Mutating a minibinder against the thiol-disulfide oxidoreductase ResA

The starting design was a 68-residue, four-helix minibinder that sat with its first and third helices against ResA, a thiol-disulfide oxidoreductase from Pseudomonadota. Every structure and binding effect here was computed, and none was measured.

Target sequence: MSLVVVLPFLAAPGMAAPPAPALDAGQFRQVLEKQQGQVVLVNFWATWCRACLKEIPALLDLERQYHDRGFRLVAVSLDEPGDYAGVVAPFLDKWFPELATYRRSTADMDALVSVLDPAWNELLPTSYVLDRAGTVRARIQGGKPADEFAAAIRPWLDQAVPTGRPTKP

Starting binder: DDLLEILFHLFIFPDKDEEVVKELIKSKDKEMIEFFMEMMERFIEKGDKENRESYRSIYDKLKKAYNQ

Modelled complex:
Amino acid sequence: MSLVVVLPFLAAPGMAAPPAPALDAGQFRQVLEKQQGQVVLVNFWATWCRACLKEIPALLDLERQYHDRGFRLVAVSLDEPGDYAGVVAPFLDKWFPELATYRRSTADMDALVSVLDPAWNELLPTSYVLDRAGTVRARIQGGKPADEFAAAIRPWLDQAVPTGRPTKP
Amino acid sequence: DDLLEILFHLFIFPDKDEEVVKELIKSKDKEMIEFFMEMMERFIEKGDKENRESYRSIYDKLKKAYNQ
Repeated sequence: MSLVVVLPFLAAPGMAAPPAPALDAGQFRQVLEKQQGQVVLVNFWATWCRACLKEIPALLDLERQYHDRGFRLVAVSLDEPGDYAGVVAPFLDKWFPELATYRRSTADMDALVSVLDPAWNELLPTSYVLDRAGTVRARIQGGKPADEFAAAIRPWLDQAVPTGRPTKP
Repeated sequence: DDLLEILFHLFIFPDKDEEVVKELIKSKDKEMIEFFMEMMERFIEKGDKENRESYRSIYDKLKKAYNQ
């Protein structure tokens, strides 16, 4: 006898988005330091940024595709800190439950982006490619297709993982 | 809510704004209409200034439908 569950939403609360830790600039630096050895795409987004929302599925696909090669997505919401509980968290729970993201705790958006780009022009979406040493290698601004992100990260994925030992054939 | 999910995804692609608005109005679903009205308010206040008039137009159409 097949159990047919019509509209099982009552039984699926496990689709909630992961918690979004709040970051100041120092905490953001610590997050980035933990990623050294990995190629990182840092993506700054907001719920009020339509182009940001458009690219999120492609960024999630990219992380799944390259995760085992040492790629990590670090998403950071620039929504107002006071909007997290009432706007951002319910938005993520409903539309992007698979997106792990941080959020700013700072009064202005520049505080976090300036860690990577002191000359940021306040355009969203803005993403930065960091190589395995944590060096910014690319900035990608405006809504972009998945293959532009893949092209920006792939050269650094092919870079040898730093081990500190001599190279041998 | 399959319809809300479909309309949200269609809205994220800019060329579908008119279709999404028409379907929202046809639906008479005040919760979905209110969701999009609140999204338009945030886009108008914080988003791209170049598109502000477009978002205002969408908001006004949805507000009219919401009040019916």

On binder helix 1, Leu4, Glu5 and Phe8 gathered around the target's Trp95, with Phe8 also reaching target Phe91 and Phe96. Binder Ile12 lay against target Leu53 and Lys54, and binder Phe13 shared that lysine. The target's Arg50 took a backbone hydrogen bond from binder Phe11 and a salt bridge from binder Asp17. From helix 3, Phe35 met target Trp95, Arg42 met target Val87, and Phe43 and Lys46 leaned on target Trp48.

1. Modeling suggested that, upon Phe43→Met and Lys46→His, the binder lost much of its affinity for the target. Phe43 had rested against target Trp48 and Arg50, while Lys46 had touched Trp48 and paired with target Glu80. The variant could not be placed reliably. A shorter, mostly neutral histidine would be a poor substitute for that lysine, but the two mutations were not separated.

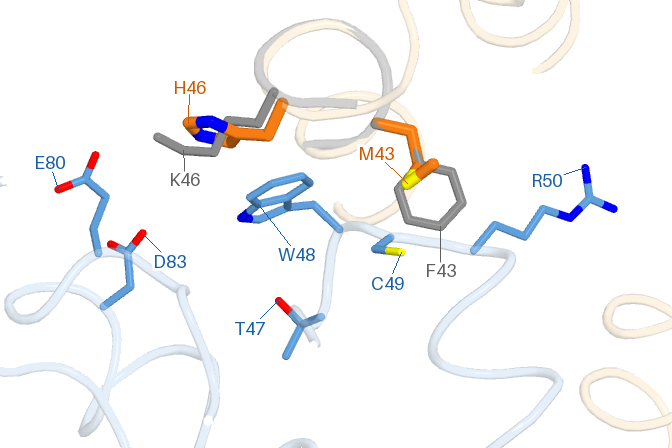
Phe43→Met and Lys46→His laid onto the earlier pose near target Trp48, Arg50 and Glu80, with old side chains gray, new ones orange and target residues blue. In every panel, a dashed line is a polar contact in that particular model; the discussion ignores those that don't recur across predictions.

2. Arg42→Leu with Lys46→Arg: probable impairment of binding, and a large one. Arg42 had lain against target Val87, and Lys46 against target Trp48 and Glu80, but no dependable pose emerged for their replacements. Position 46 stayed positive, so keeping that charge was not enough. Either arginine's broader head or leucine's shorter reach could have been the trouble.

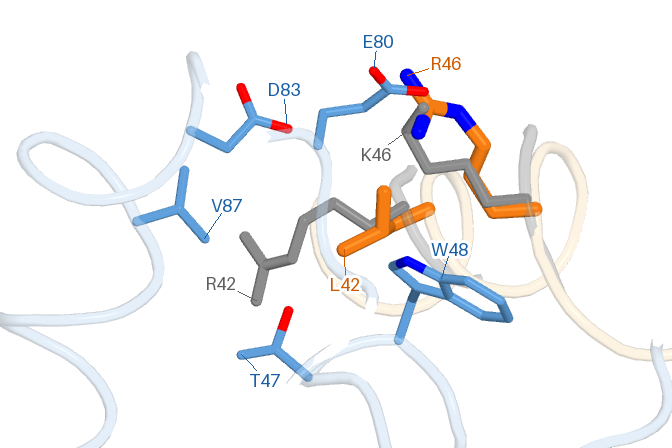
Lys46→Arg and Arg42→Leu, with target Trp48, Glu80 and Val87.

3. If Lys16→Arg and Glu23→Gly were made, binding would probably be compromised. Neither loop position 16 nor position 23 in helix 2 held a lasting contact with the target, before or after, so contacts did not explain the result. Glycine tends to destabilize helices, which offers one possible cause.

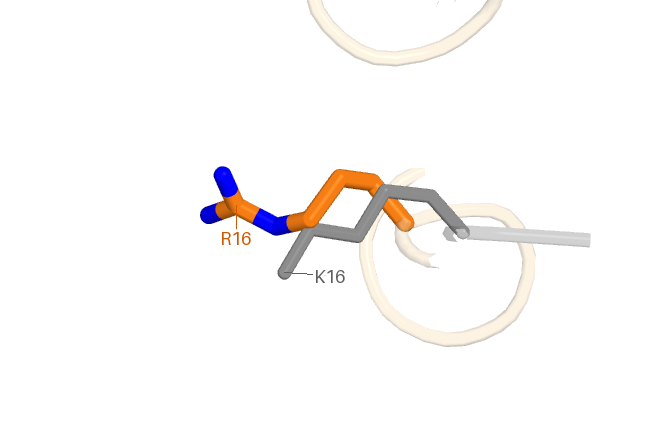
Lys16→Arg, with no target residue close enough to be drawn.

4. If I had to sum up the prediction for Arg42→Asn with Tyr55→Gln, it'd be much worse. Arg42 had contacted target Val87, and Tyr55 on helix 4 had only grazed target Arg50. The variant had no convincing placement. Both replacements were smaller and polar, so lost packing, against the target or within the binder, seemed plausible.

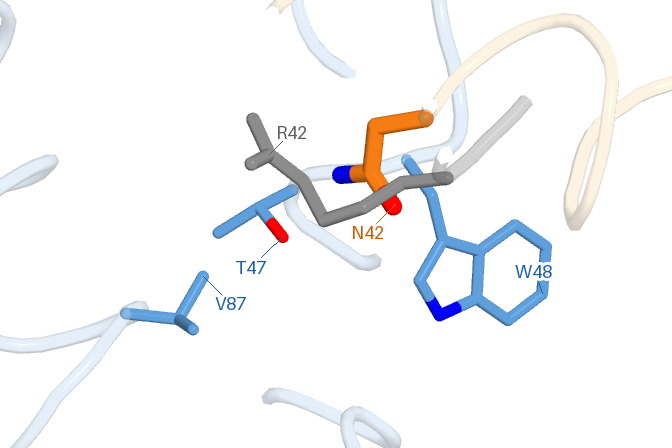
Arg42→Asn, with target Thr47, Trp48 and Val87.

5. Once Ile12→Val, Phe43→Met and Ser57→Lys were made, the predicted interaction was badly undermined. Ile12 had touched target Leu53 and Lys54, Phe43 had touched target Trp48 and Arg50, and Ser57 had no regular partner on the target. With three simultaneous changes and no trustworthy pose, I could not pin the loss on any one.

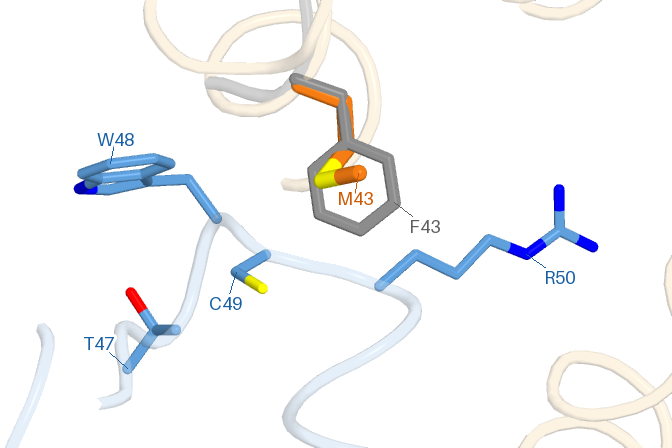
Phe43→Met laid onto the earlier pose, beside target Trp48, Cys49 and Arg50.

6. The Phe8→Asn, Phe35→Tyr and Arg42→Ser variant was built from the current lead, still the starting design, and was predicted to be by far the weaker binder. The two phenylalanines had shared target Trp95, and Arg42 had covered target Val87. No clear binding mode remained. Putting a small, polar asparagine against the target's aromatic Phe91, Trp95 and Phe96 looked costly, though that mutation was not isolated.

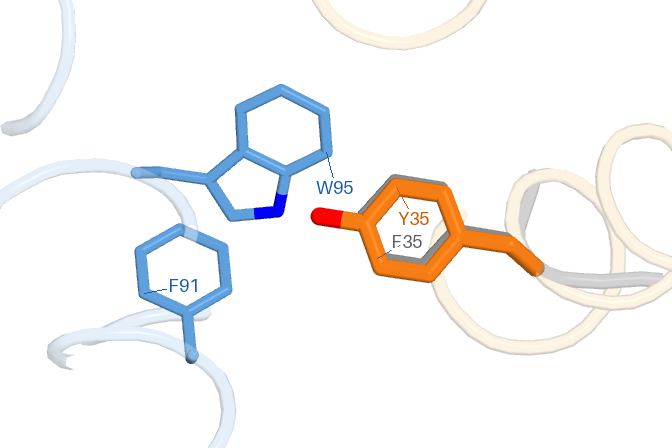
Phe35→Tyr laid onto the earlier pose, near target Phe91 and Trp95.

7. Modeling suggested that, upon Leu4→Phe, Phe13→Met and Tyr55→Lys, affinity fell sharply. Leu4 had sat against target Lys94 and Trp95, Phe13 against target Lys54, and Tyr55 at the edge of target Arg50. The new pose was too uncertain to read. Crowding at position 4, a missing ring at 13, or a positive charge near Arg50 could each have contributed.

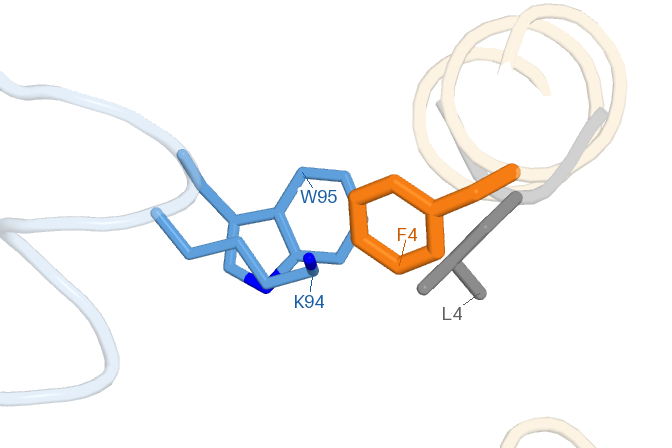
Leu4→Phe laid onto the earlier pose, beside target Lys94 and Trp95.

8. Asp1→Met, Val21→Leu and Met39→Leu: probable severe impairment. None of the three original residues had consistently touched the target, yet the variant could not be positioned with any confidence. The contacts gave no explanation, although a change in the binder's internal packing or charge was conceivable.

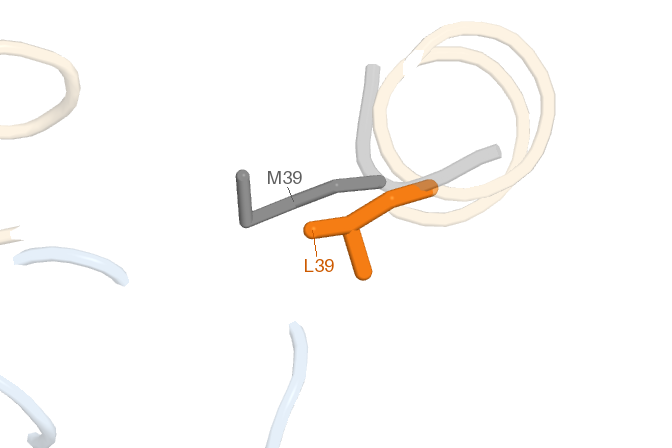
Met39→Leu laid onto the earlier pose, with no target residue near enough to be drawn.

9. If Asp17→Glu, Arg42→Glu and Lys46→Arg were made, binding would probably be heavily compromised. Asp17 and Lys46 had formed salt bridges with target Arg50 and Glu80, respectively, and the variant found no reliable pose. Both mutations kept the charge but altered its reach. Meanwhile, position 42, next to target Val87, turned negative, which may have been unwelcome on a helix facing Glu80.

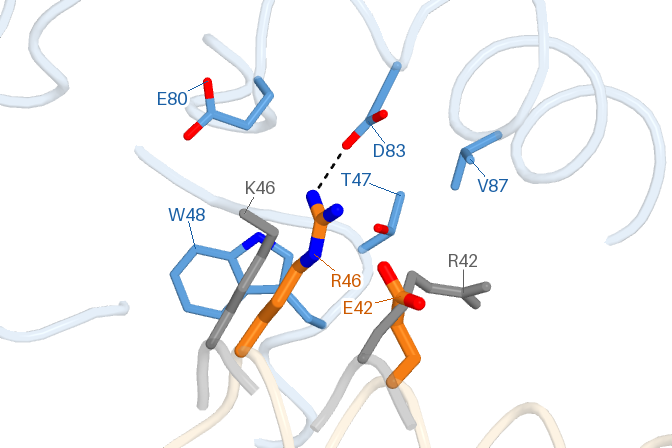
Lys46→Arg and Arg42→Glu, with target Trp48, Glu80, Asp83 and Val87.

10. If I had to sum up the prediction for Glu5→Asp with Ile25→Val in a word, it'd be better. Asp5 kept the contact with target Trp95 and added a salt bridge to target Lys94, perhaps because the shorter side chain placed its carboxylate more suitably. Position 25 stayed out of the interface, while binder Tyr55 settled against target Arg50. The salt bridge was an appealing explanation, but Val25 could also have helped. Both mutations went into the current lead.

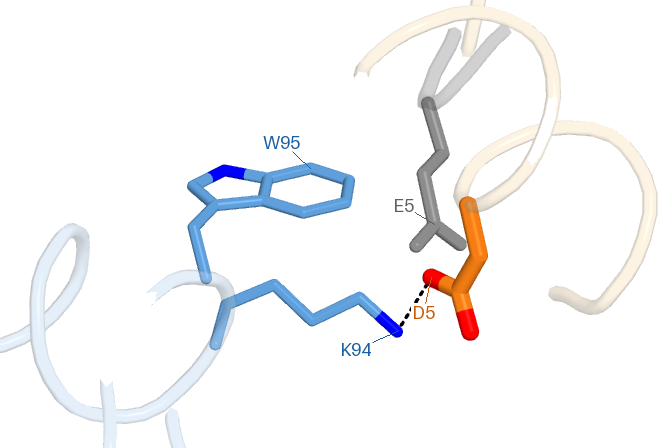
Glu5→Asp, with target Lys94 and Trp95.

11. Once Leu10→Lys, Met39→Leu and Phe43→Met were made, the modeled interaction was strengthened, and all three were carried forward. Met43 kept the contacts with target Trp48 and Arg50, Leu39 brushed target Thr47, and Lys10 stayed clear. Elsewhere, binder Phe13 reached target Pro57, and Arg50 gained a salt bridge from binder Asp15 while losing touch with binder Pro14. Met43 and Leu39 had both appeared in much poorer variants, a reminder that a bad combination does not condemn each of its members.

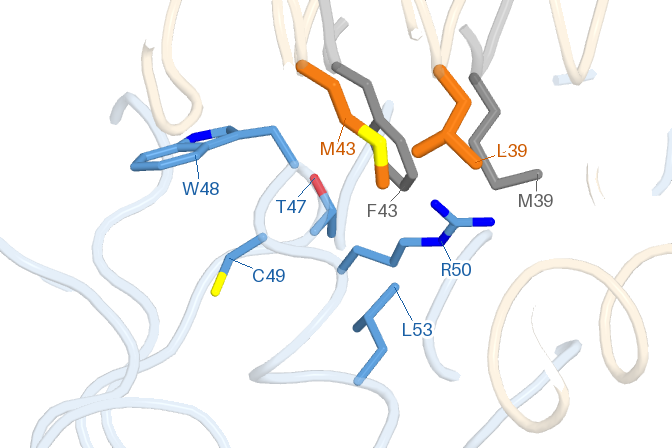
Phe43→Met and Met39→Leu, with target Thr47, Trp48 and Arg50.

12. The Asp5→Glu, Phe13→Met and Asp15→Gly variant, built from this new lead, was predicted to be the weaker binder. Position 5 showed only its contact with target Trp95 in both models. Phe13 had covered target Lys54 and Pro57, whereas Met13 merely skimmed target Arg50, and Gly15 gave up the salt bridge to that arginine. Binder Pro14 picked up Lys54, apparently too little to offset the lost ring and charge.

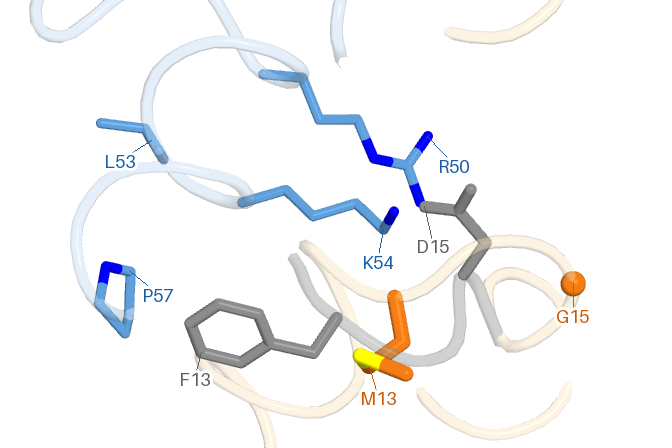
Phe13→Met and Asp15→Gly, with target Arg50, Lys54 and Pro57.

13. Modeling suggested that, upon Ile12→Tyr, Phe13→Leu and Asp17→Leu, the binder lost a great deal of affinity. Ile12 and Phe13 had together covered target Leu53, Lys54 and Pro57, and Asp17 had paired with target Arg50. No credible pose emerged. Leucine cannot form that salt bridge, and tyrosine may have been too bulky at position 12.

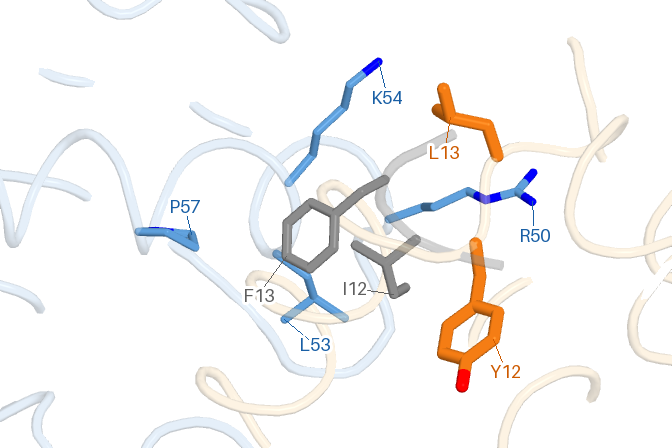
Ile12→Tyr and Phe13→Leu laid onto the earlier pose, near target Leu53, Lys54 and Pro57.

14. Phe8→Ala, Glu31→His and Phe35→Trp: probable major impairment. Phe8 had nestled against target Phe91 and Trp95, Phe35 had shared Trp95, and Glu31 had no stable target contact. The variant's placement was unresolved. Alanine likely left a gap in the aromatic cluster that a bigger ring at 35 could not fill, consistent with variant 6, which also replaced both phenylalanines.

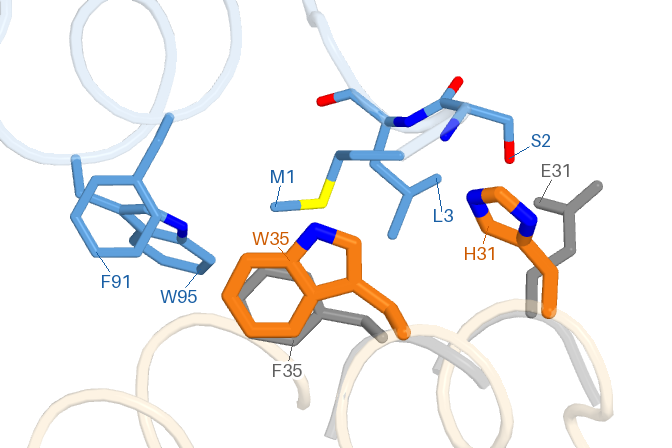
Phe35→Trp and Glu31→His laid onto the earlier pose, with target Leu3, Phe91 and Trp95.

15. If Asp2→Gly, Phe13→Tyr and Asp15→Arg were made, binding would probably be seriously compromised. Asp2 had only grazed target Lys94, Phe13 had rested on target Lys54 and Pro57, and Asp15 had paired with target Arg50. The model gave no firm pose. Repulsion between Arg15 and Arg50 was a natural suspect, though the tyrosine hydroxyl or the glycine could also have mattered.

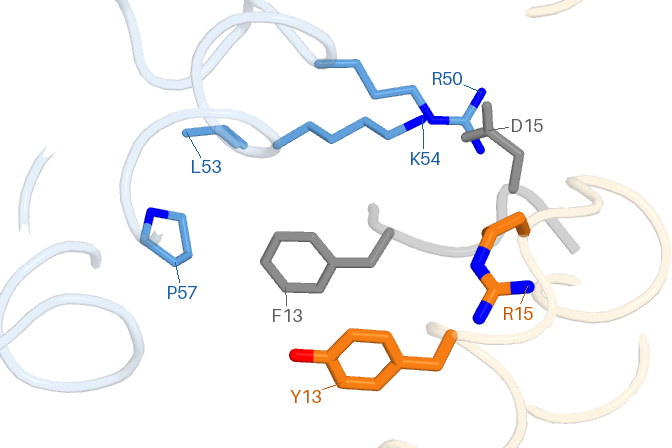
Phe13→Tyr and Asp15→Arg laid onto the earlier pose, near target Arg50, Lys54 and Pro57.

16. Summed up in a word, the prediction for Asp2→Thr, Ile12→Val and Pro14→Glu was better, and all three joined the current lead. Thr2 dropped the faint contact with target Lys94, and Val12 kept target Leu53 but let go of Lys54. Position 14 had no persistent target contact either way, while binder Phe13 gained target Phe96. A smaller neighbor, or removing proline from the helix, may have let that ring settle further in, but no single mutation could be credited.

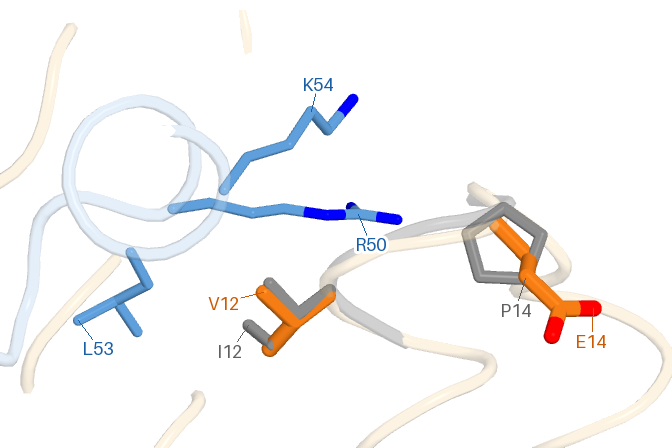
Ile12→Val and Pro14→Glu, with target Arg50, Leu53 and Lys54.

17. Once Leu4→Thr, Phe11→Asp and Tyr55→Arg were made, the computed interaction was greatly undermined. Leu4 had touched target Trp95, while Phe11 and Tyr55 had both lain against target Arg50. The variant had no well-defined pose. Aromatic rings can pack along arginine's flat head and aliphatic stem, so losing both may have cost more than a new acid could repay. Threonine also offered Trp95 less nonpolar surface.

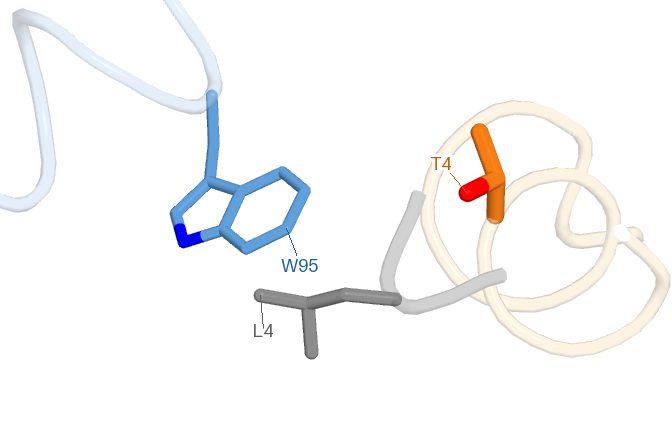
Leu4→Thr laid onto the earlier pose, beside target Trp95.

The best design overall was variant 16, predicted to bind far better than the start and with a confidently modeled interface. It carried Asp2→Thr, Glu5→Asp, Leu10→Lys, Ile12→Val, Pro14→Glu, Ile25→Val, Met39→Leu and Phe43→Met.

Final binder: DTLLDILFHKFVFEDKDEEVVKELVKSKDKEMIEFFMELMERMIEKGDKENRESYRSIYDKLKKAYNQ

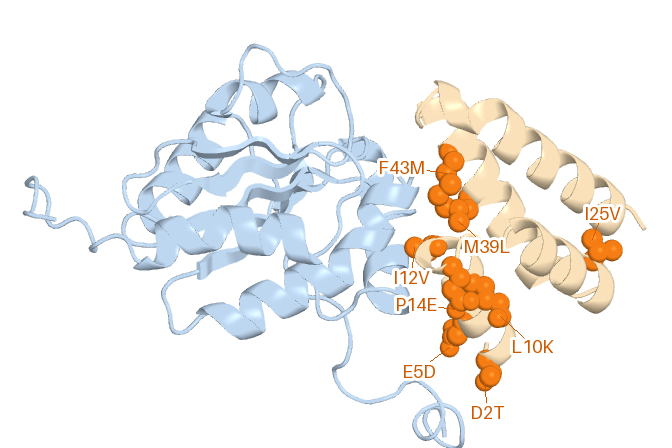
The whole final complex, with the target pale blue, the binder pale orange and side chains that differ from the start as orange spheres.

Against this target, the predictions favored nonpolar packing bordered by acids. Binder Leu4, Phe8 and Phe35 surrounded target Trp95, with Phe8 also meeting Phe91 and Phe96. A compact aliphatic residue at binder position 12 suited target Leu53, and phenylalanine at 13 spanned target Lys54, Pro57 and Phe96. On helix 3, the long side chains of Met43 and Lys46 covered target Trp48, and Arg42 covered target Val87.

The target's basic residues were best served by aspartates: binder Asp1 and Asp5 for Lys94, Asp15 for Arg50 and Lys54, and Asp17 for Arg50. That arginine also drew packing from binder Phe11, Met43 and Tyr55, plus the backbone hydrogen bond from Phe11.

The predictions disfavored variants that replaced the binder's rings at 8, 11, 13, 35 or 55, changed Leu4, Arg42 or Lys46, or gave up the aspartates facing target Arg50. Since every mutation was tested in company, these are cautions about combinations, and the cost of each single change remains uncertain.